Client: How does a nanobody grip a site made mostly of loops, where threonines, aspartates and exposed backbone must give up water and hydrophobic side chains are few? My target is a bacterial blue (type 1) copper domain-containing protein.

Target sequence: MKFTTDRIEVTAGTTVRWTNNDQLQHTVTATDGSWDSGLINPGGSWTHTFTQPGEYSFHCTPHPFMKGVVVVRQP

Starting nanobody: QVQLQESGGGLVQAGGSLRLSCTTSGFTSNIIVMSWFRQAPGEEREFVGAINLRVGLIYYADSVKGRFTISRDNAKNTFYLQMNSLKTEDTAVYYCAAFQYDESSGDSYEYWGQGTQVTVSS

This is the structural model for those sequences.
Amino acid sequence: MKFTTDRIEVTAGTTVRWTNNDQLQHTVTATDGSWDSGLINPGGSWTHTFTQPGEYSFHCTPHPFMKGVVVVRQP
Amino acid sequence: QVQLQESGGGLVQAGGSLRLSCTTSGFTSNIIVMSWFRQAPGEEREFVGAINLRVGLIYYADSVKGRFTISRDNAKNTFYLQMNSLKTEDTAVYYCAAFQYDESSGDSYEYWGQGTQVTVSS
Repeated sequence: MKFTTDRIEVTAGTTVRWTNNDQLQHTVTATDGSWDSGLINPGGSWTHTFTQPGEYSFHCTPHPFMKGVVVVRQP
Repeated sequence: QVQLQESGGGLVQAGGSLRLSCTTSGFTSNIIVMSWFRQAPGEEREFVGAINLRVGLIYYADSVKGRFTISRDNAKNTFYLQMNSLKTEDTAVYYCAAFQYDESSGDSYEYWGQGTQVTVSS
């Protein structure tokens, strides 16, 4: 069980959408605690807009070995 | 060496209550998630609930929401699952798990207890 894409590179101001195509509930939770989707049911989605450049590790709280990173670059 | 030990399992009548404990032994500096899972015979391990210590939020599976409560005692590194209004379908081996993230290396580690049996009789 893993995120389909575990590395996402965007520019500041980009909105990222995560879609749960699995049969289990998942979250996308920033490992530093700065954002969290809450539980996303099967078929659901969550979006987050990244405004500050940086690297943001994230994980699924119910399944924390599912992890990834969002790399946010200056425009 | 991080170790998790569950306790508090047993036999209980339907409608009853039981509190499970998960005690962490060994030094752990960056545990970020503590979780409860359960597994009935012949079934896959099922998520029950978790606390994310970085966000400070608690998450429950739909099947237990409103009946189960997660709490912890920071002074004792002990993680609790209070189970109320128990049903026969709650019968399972209950496992606690911990997820550690090492910020200096970027490595993550997963720890599991040995499990404690909960049996709910009708």

Consultant: It has to replace that water with hydrogen bonds and cover what nonpolar surface there is. Every structure here, and every gain, loss or tie, is computed rather than measured. Numbering is sequential along each chain, not by an antibody scheme. Each variant is compared with the working design, the best so far.

Client: Is the S35→V, V55→K variant predicted to bind less well than the starting nanobody?

Consultant: Yes, less well. V55 in CDR2 rests against target D36, while S35 in CDR1 has no lasting contact. Lysine might seem a natural partner for aspartate, but the variant has no reliable modelled placement, so the cause is unclear.

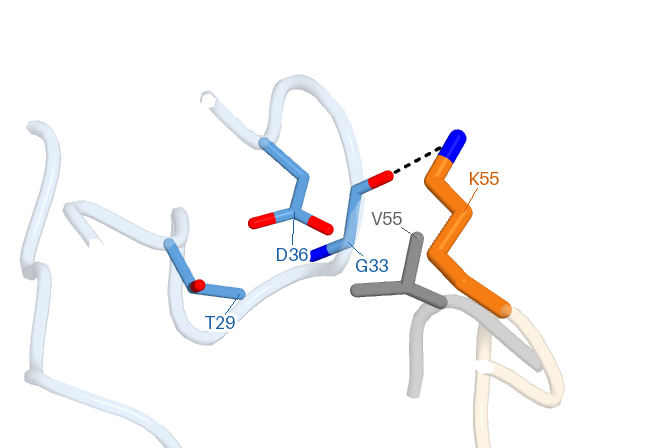
V55→K near target T29, G33 and D36, with the old side chain gray, the new one orange and target residues blue. Dashes in these pictures mark polar contacts in a single prediction; some don't hold up in repeat predictions, and the text doesn't count them.

Client: True or false: with I32→V and R54→S, predicted binding stays about the same.

Consultant: False; it weakens. R54 in CDR2 hydrogen-bonds to the backbone of target T31, and I32 in CDR1 grazes target T31 and H59. Serine may be too short to keep that bond, but the variant's position is uncertain and neither mutation is isolated.

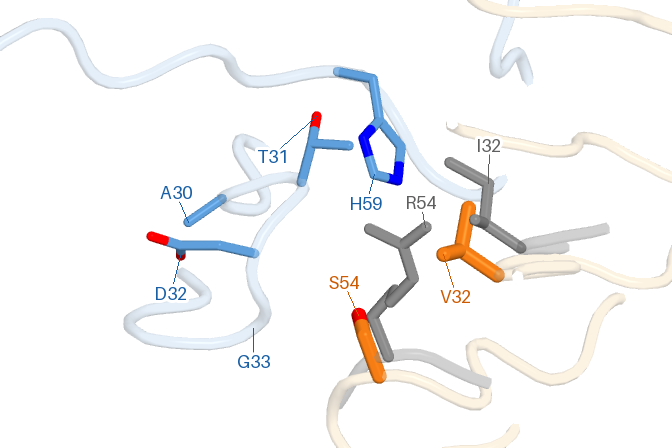
R54→S and I32→V beside target T31, D32 and H59.

Client: If we introduce I32→L and N52→P, should we expect improvement?

Consultant: No, expect a decline. N52 in CDR2 hydrogen-bonds to target H59 and T61. Proline lacks that amide and constrains the backbone, which could explain why no convincing complex emerges, though the leucine may contribute.

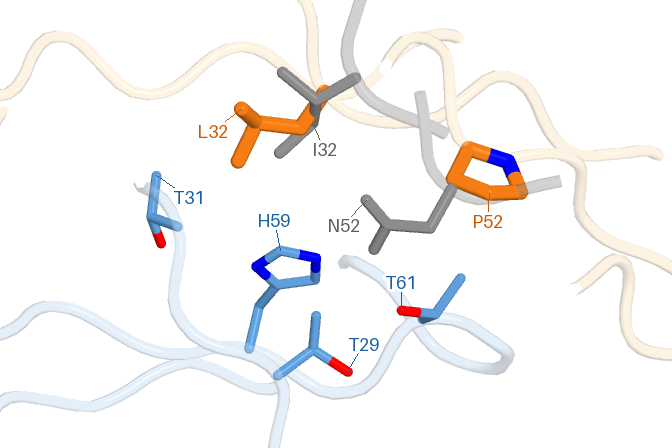
N52→P and I32→L near target T31, H59 and T61.

Client: Does Y59→L weaken predicted binding?

Consultant: Yes. The binder's Y59, in CDR2, lies against target T27, D36, L39 and T61 and hydrogen-bonds to D36. Leucine offers neither the broad ring nor the hydroxyl, and the variant cannot be placed reliably. Hydrophobicity alone seems insufficient here.

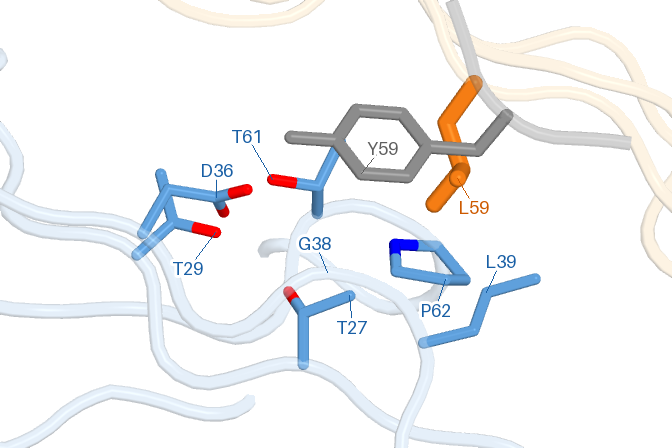
Y59→L among target T27, D36, L39 and T61.

Client: Suppose I claim that I32→N leaves predicted binding about equal. True or false?

Consultant: False; it comes out worse. The isoleucine only brushes target T31 and H59, yet with asparagine the binding arrangement becomes uncertain. Such light contacts don't explain the loss; perhaps a nonpolar side chain helps shape CDR1.

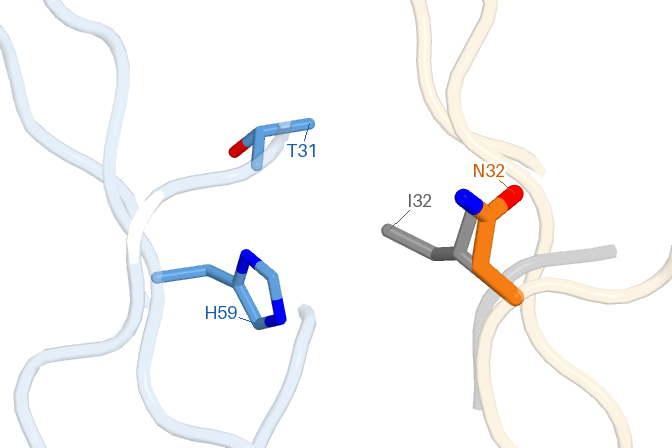
I32→N beside target T31 and H59.

Client: Should we expect a gain from N52→T with R54→Q?

Consultant: No, a loss. Both replacements are polar, but their shorter reach may break N52's bonds to target H59 and T61 or R54's bond to the target's T31 backbone. There is no dependable structure of the variant to tell which.

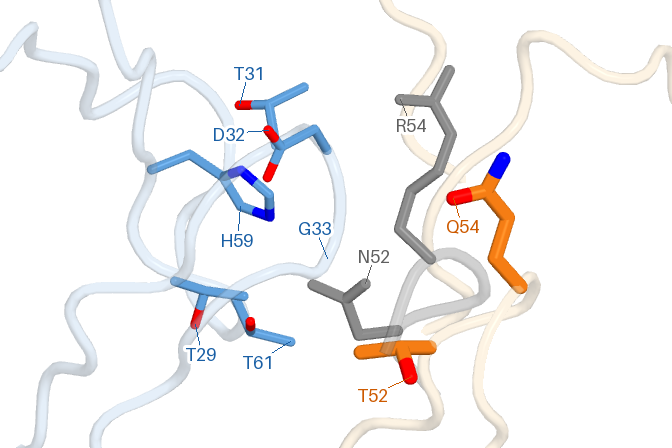
N52→T and R54→Q near target T31, H59 and T61.

Client: Is the V33→L, N52→S variant expected to bind less well?

Consultant: Yes, less well. V33 in CDR1 sits against target T61 and P64. Leucine could crowd that spot, and serine could fall short of N52's partners, but the new contacts are unresolved. The starting nanobody remains the working design.

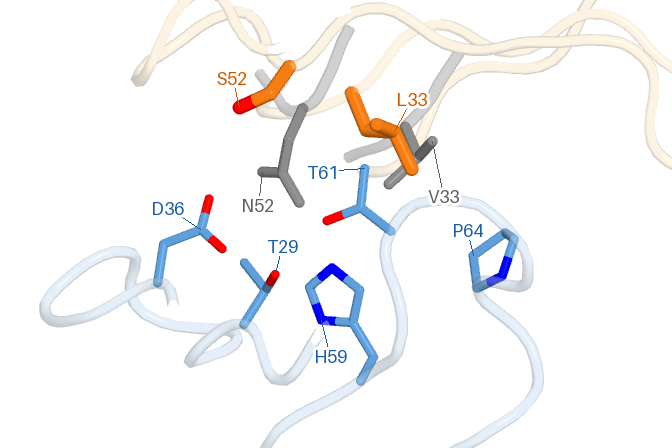
V33→L and N52→S near target H59, T61 and P64.

Client: True or false: E103→S with E110→Y makes little difference to predicted binding.

Consultant: False; it is far stronger, and both CDR3 mutations enter the working design. Position 103 has no stable contact before or after. E110 lies against target F65, whereas Y110 meets target P64, and aromatic rings often pair well with proline. Removing two negative charges may also help near an aspartate-bearing site, so neither mutation gets sole credit.

The nanobody also shifts. Its V33 leaves target T61 and P64, and its N52 loses the bond to target H59. In exchange, its I32 reaches target D32, and framework residues F37 and F47 gain target P62 and L39, respectively.

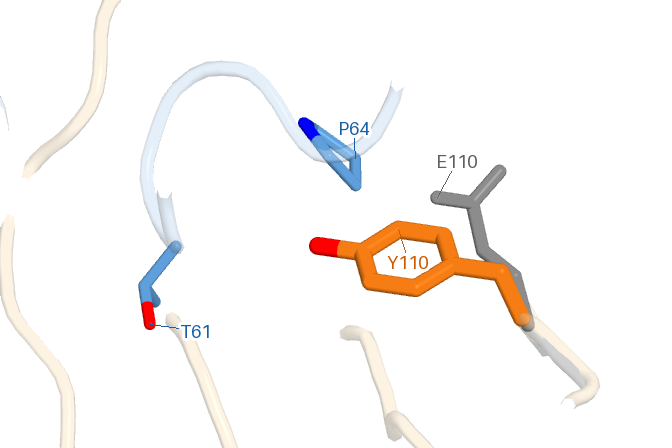
E110→Y near target T61 and P64, with the old binder laid onto the new pose.

Client: If we add Y59→I and F99→Y, should the binder improve?

Consultant: No, expect a steep decline. Y59 now hydrogen-bonds to target D36 and T61 and also touches T27, G38 and L39. Isoleucine keeps only the packing against L39 and T61. In CDR3, position 99 trades target T31 and H59 for P64, while binder N52 stops leaning on target D36. The lost tyrosine contacts are a plausible cause, though not an isolated one.

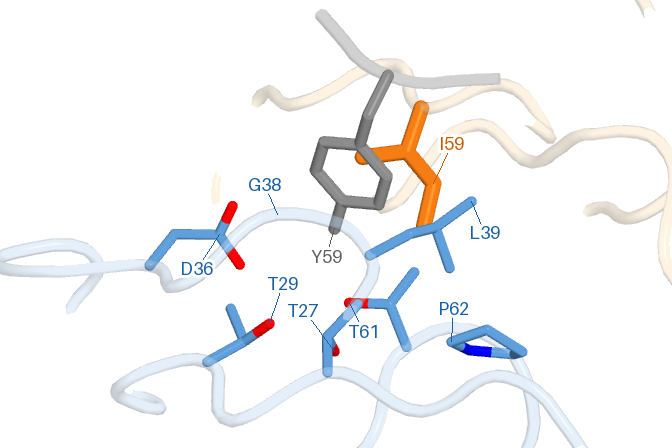
Y59→I among target T27, D36, L39 and T61.

Client: Does V55→I with Y110→E bind less well than the working design in the predictions?

Consultant: Yes, far less well, with no trustworthy placement. V55 now touches target S34, and Y110 covers target P64. Restoring glutamate removes that ring, which fits a useful role for tyrosine, but the bulkier isoleucine could also be responsible.

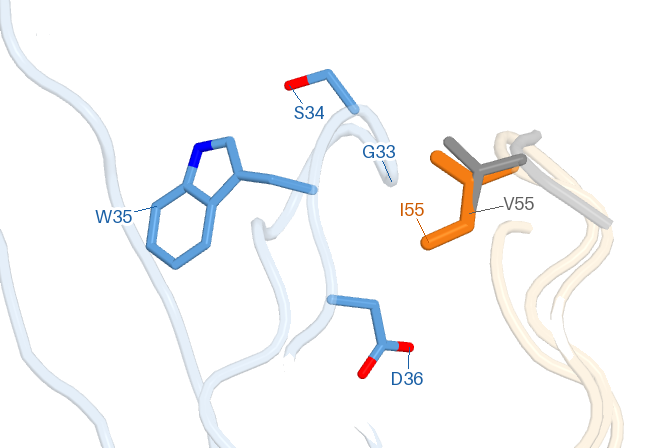
V55→I near target S34 and D36, with the variant laid onto the earlier design's pose.

Client: My claim is that A50→V with L57→F leaves predicted binding unchanged. True?

Consultant: False; it falls sharply. In CDR2, A50 skims target T61 and L57 rests on target D36. Both mutations add bulk where there may be little room, although without a settled structure crowding is only an inference.

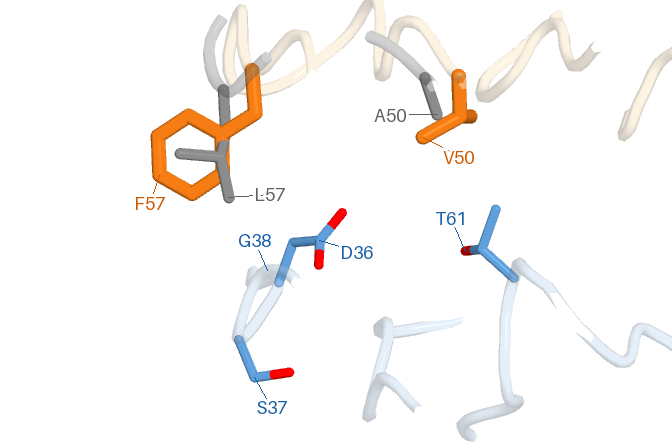
L57→F and A50→V near target D36, G38 and T61.

Client: Would you expect I32→N with N52→L to help?

Consultant: No, expect a large decline. I32 contacts target D32, and N52 now hydrogen-bonds to target D36 and the G33 backbone. Leucine is close to asparagine in size, but its side chain cannot make those bonds. The variant's orientation is uncertain, and I32→N, unfavorable alone in the starting nanobody, may share the blame.

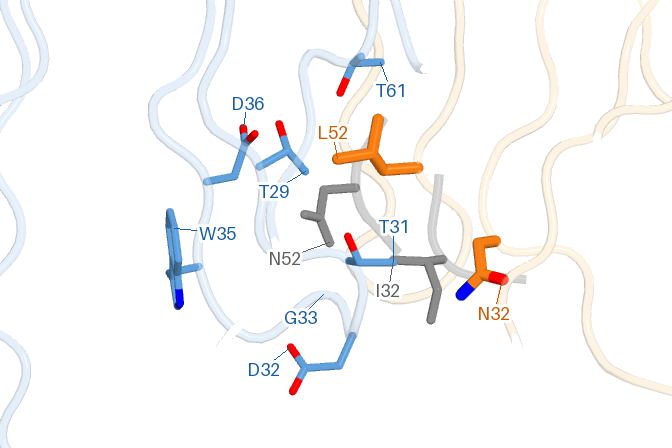
N52→L and I32→N near target D32, G33 and D36.

Client: Is the F99→R variant predicted to bind less well than the working design?

Consultant: No, better, and R99 is carried forward. Phenylalanine lies against target T31 and H59. Arginine keeps the H59 contact and hydrogen-bonds to the backbone of target A30. Its long chain apparently preserves useful packing while its tip satisfies an exposed carbonyl.

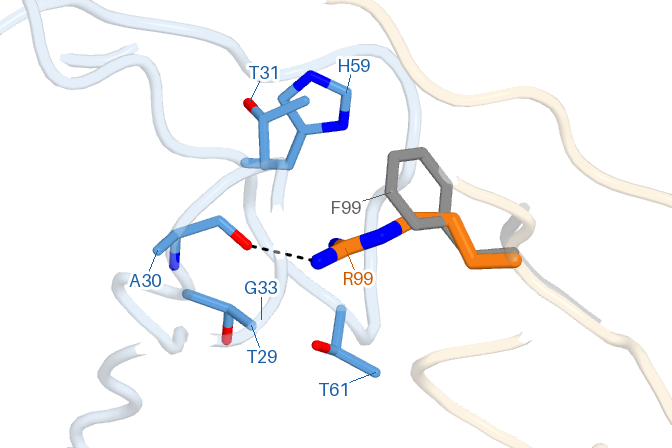
F99→R beside target A30, T31 and H59.

Client: True or false: Y59→S with S108→L roughly matches the working design in predicted binding.

Consultant: False; it is much worse. Serine retains only target L39 from the tyrosine's broad footprint and loses the bonds to target D36 and T61. In CDR3, L108 firms up a faint contact with target T31 and H59, and R99 gains target T61 and P64, but these additions apparently cannot compensate.

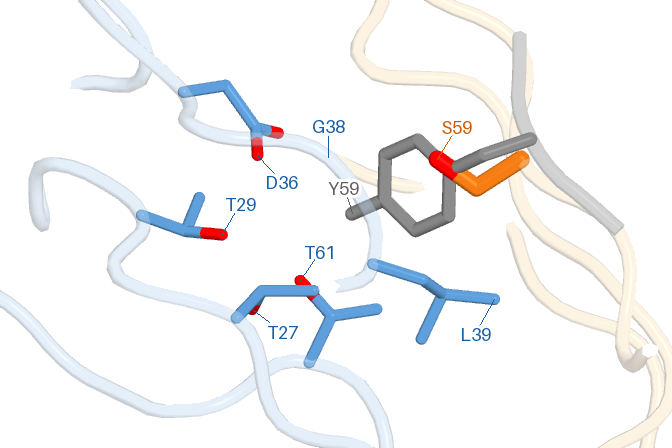
Y59→S among target T27, D36, L39 and T61.

Client: If we introduce V33→T and R54→D, is improvement expected?

Consultant: No, expect a large drop. R54 forms a salt bridge with target D32 and hydrogen-bonds to its backbone. Aspartate loses both, touches only target G33, and probably repels D32. Binder N52 also loses its bond to the target's G33 backbone, although R99 gains one to target H59. Binder position 33 stays marginal, so charge reversal is the likelier cause.

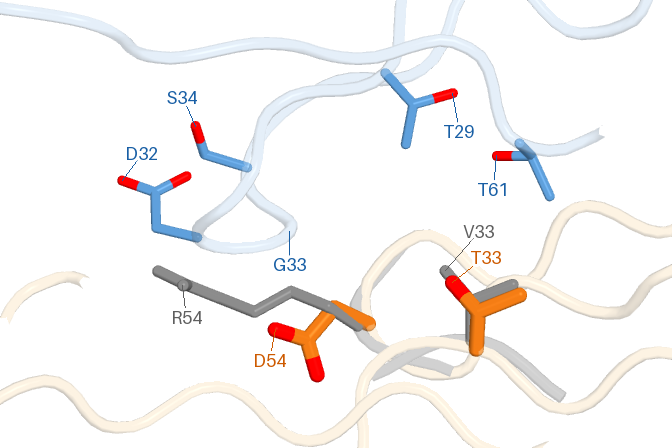
R54→D and V33→T near target D32, G33, S34 and T61.

Client: Does Y59→T with S108→H lower predicted binding?

Consultant: Yes, greatly, and no credible complex results. Threonine has a hydroxyl but probably cannot carry it to target D36 and T61 as tyrosine does. Histidine also adds bulk where S108 just grazes target T31 and H59, so the effects cannot be separated.

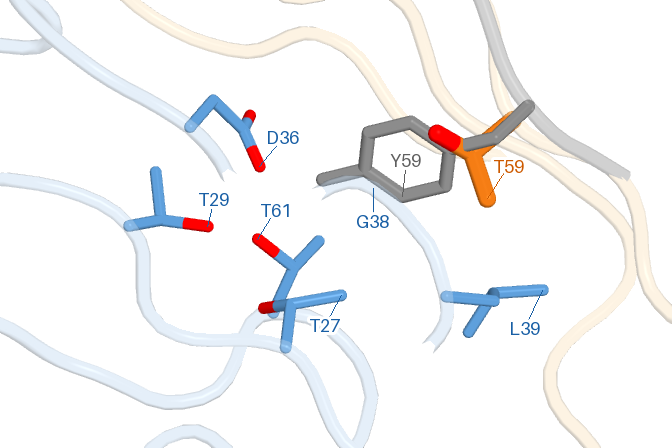
Y59→T near target D36, L39 and T61, with the variant laid onto the earlier design's pose.

Client: Claim: the I32→N, D107→Y variant and the working design have about equal predicted affinity. True or false?

Consultant: False; the variant's is lower. N32 keeps the isoleucine's contacts with target D32 and G33 and adds bonds to the target's T31 and D32 backbone, while R99 gains one to target H59. In CDR3, Y107 loses the aspartate's faint contacts with target T31, H59 and K67. The contacts don't readily explain the decline; new hydrogen bonds may not repay the cost of shedding water.

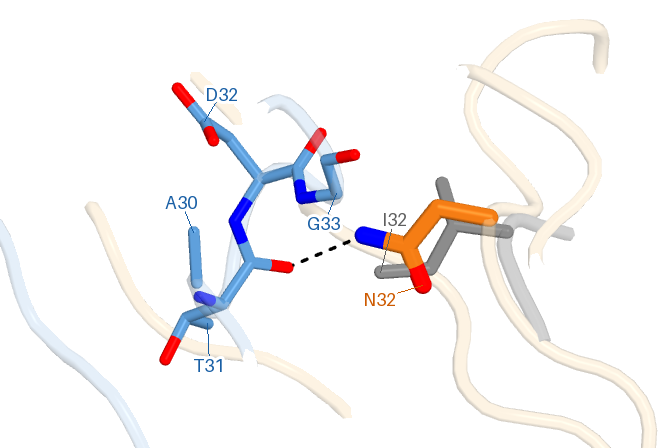
I32→N beside target T31, D32 and G33.

Client: With I32→V and V33→I, should we expect a better binder?

Consultant: Yes, improvement is expected, and both mutations are kept. V32 still meets target D32 but releases G33. I33 lightly touches target D36 as well as the T29 and T61 that valine reaches, and binder N52 gains packing against target G33. Moving one carbon between neighbors may improve the fit, though these small changes don't establish why.

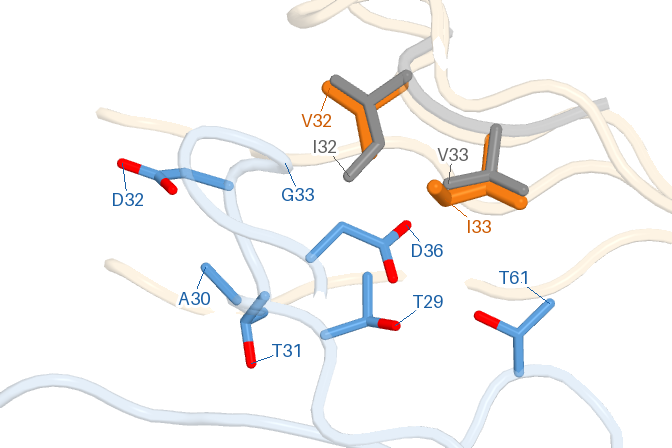
I32→V and V33→I near target T29, D32, G33, D36 and T61.

Client: Which design comes out best overall?

Consultant: That variant, which carries I32→V, V33→I, F99→R, E103→S and E110→Y. It is predicted to bind far better than the start, with a confidently modelled interface.

Final sequence: QVQLQESGGGLVQAGGSLRLSCTTSGFTSNIVIMSWFRQAPGEEREFVGAINLRVGLIYYADSVKGRFTISRDNAKNTFYLQMNSLKTEDTAVYYCAARQYDSSSGDSYYYWGQGTQVTVSS

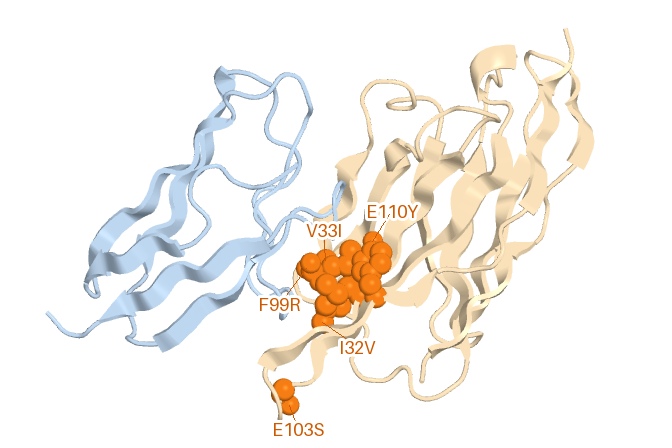
The whole final complex, with the target pale blue, the binder pale orange and side chains that differ from the start as orange spheres.

Client: So what does this target want from a binder?

Consultant: The predictions favor well-placed hydrogen bonds supported by aromatic packing. Binder Y59 spans target T27, G38 and L39 while bonding to D36 and T61. The amide of binder N52 engages target D36 and the G33 backbone, and arginines at 54 and 99 reach the target backbone at D32 and A30.

For the target's nonpolar L39, P62 and P64, they favor the rings of binder F37, F47 and Y110, with branched nonpolar side chains at binder 32 and 33. Those framework rings are never varied, and much of the other evidence comes from paired mutations.

They disfavor smaller replacements for Y59, asparagine at 32, and variants that replace N52 or R54, including one that puts an acid beside target D32. Variants with extra bulk at binder 50, 55 or 57 also fare poorly, and added contacts alone do not guarantee better predicted binding.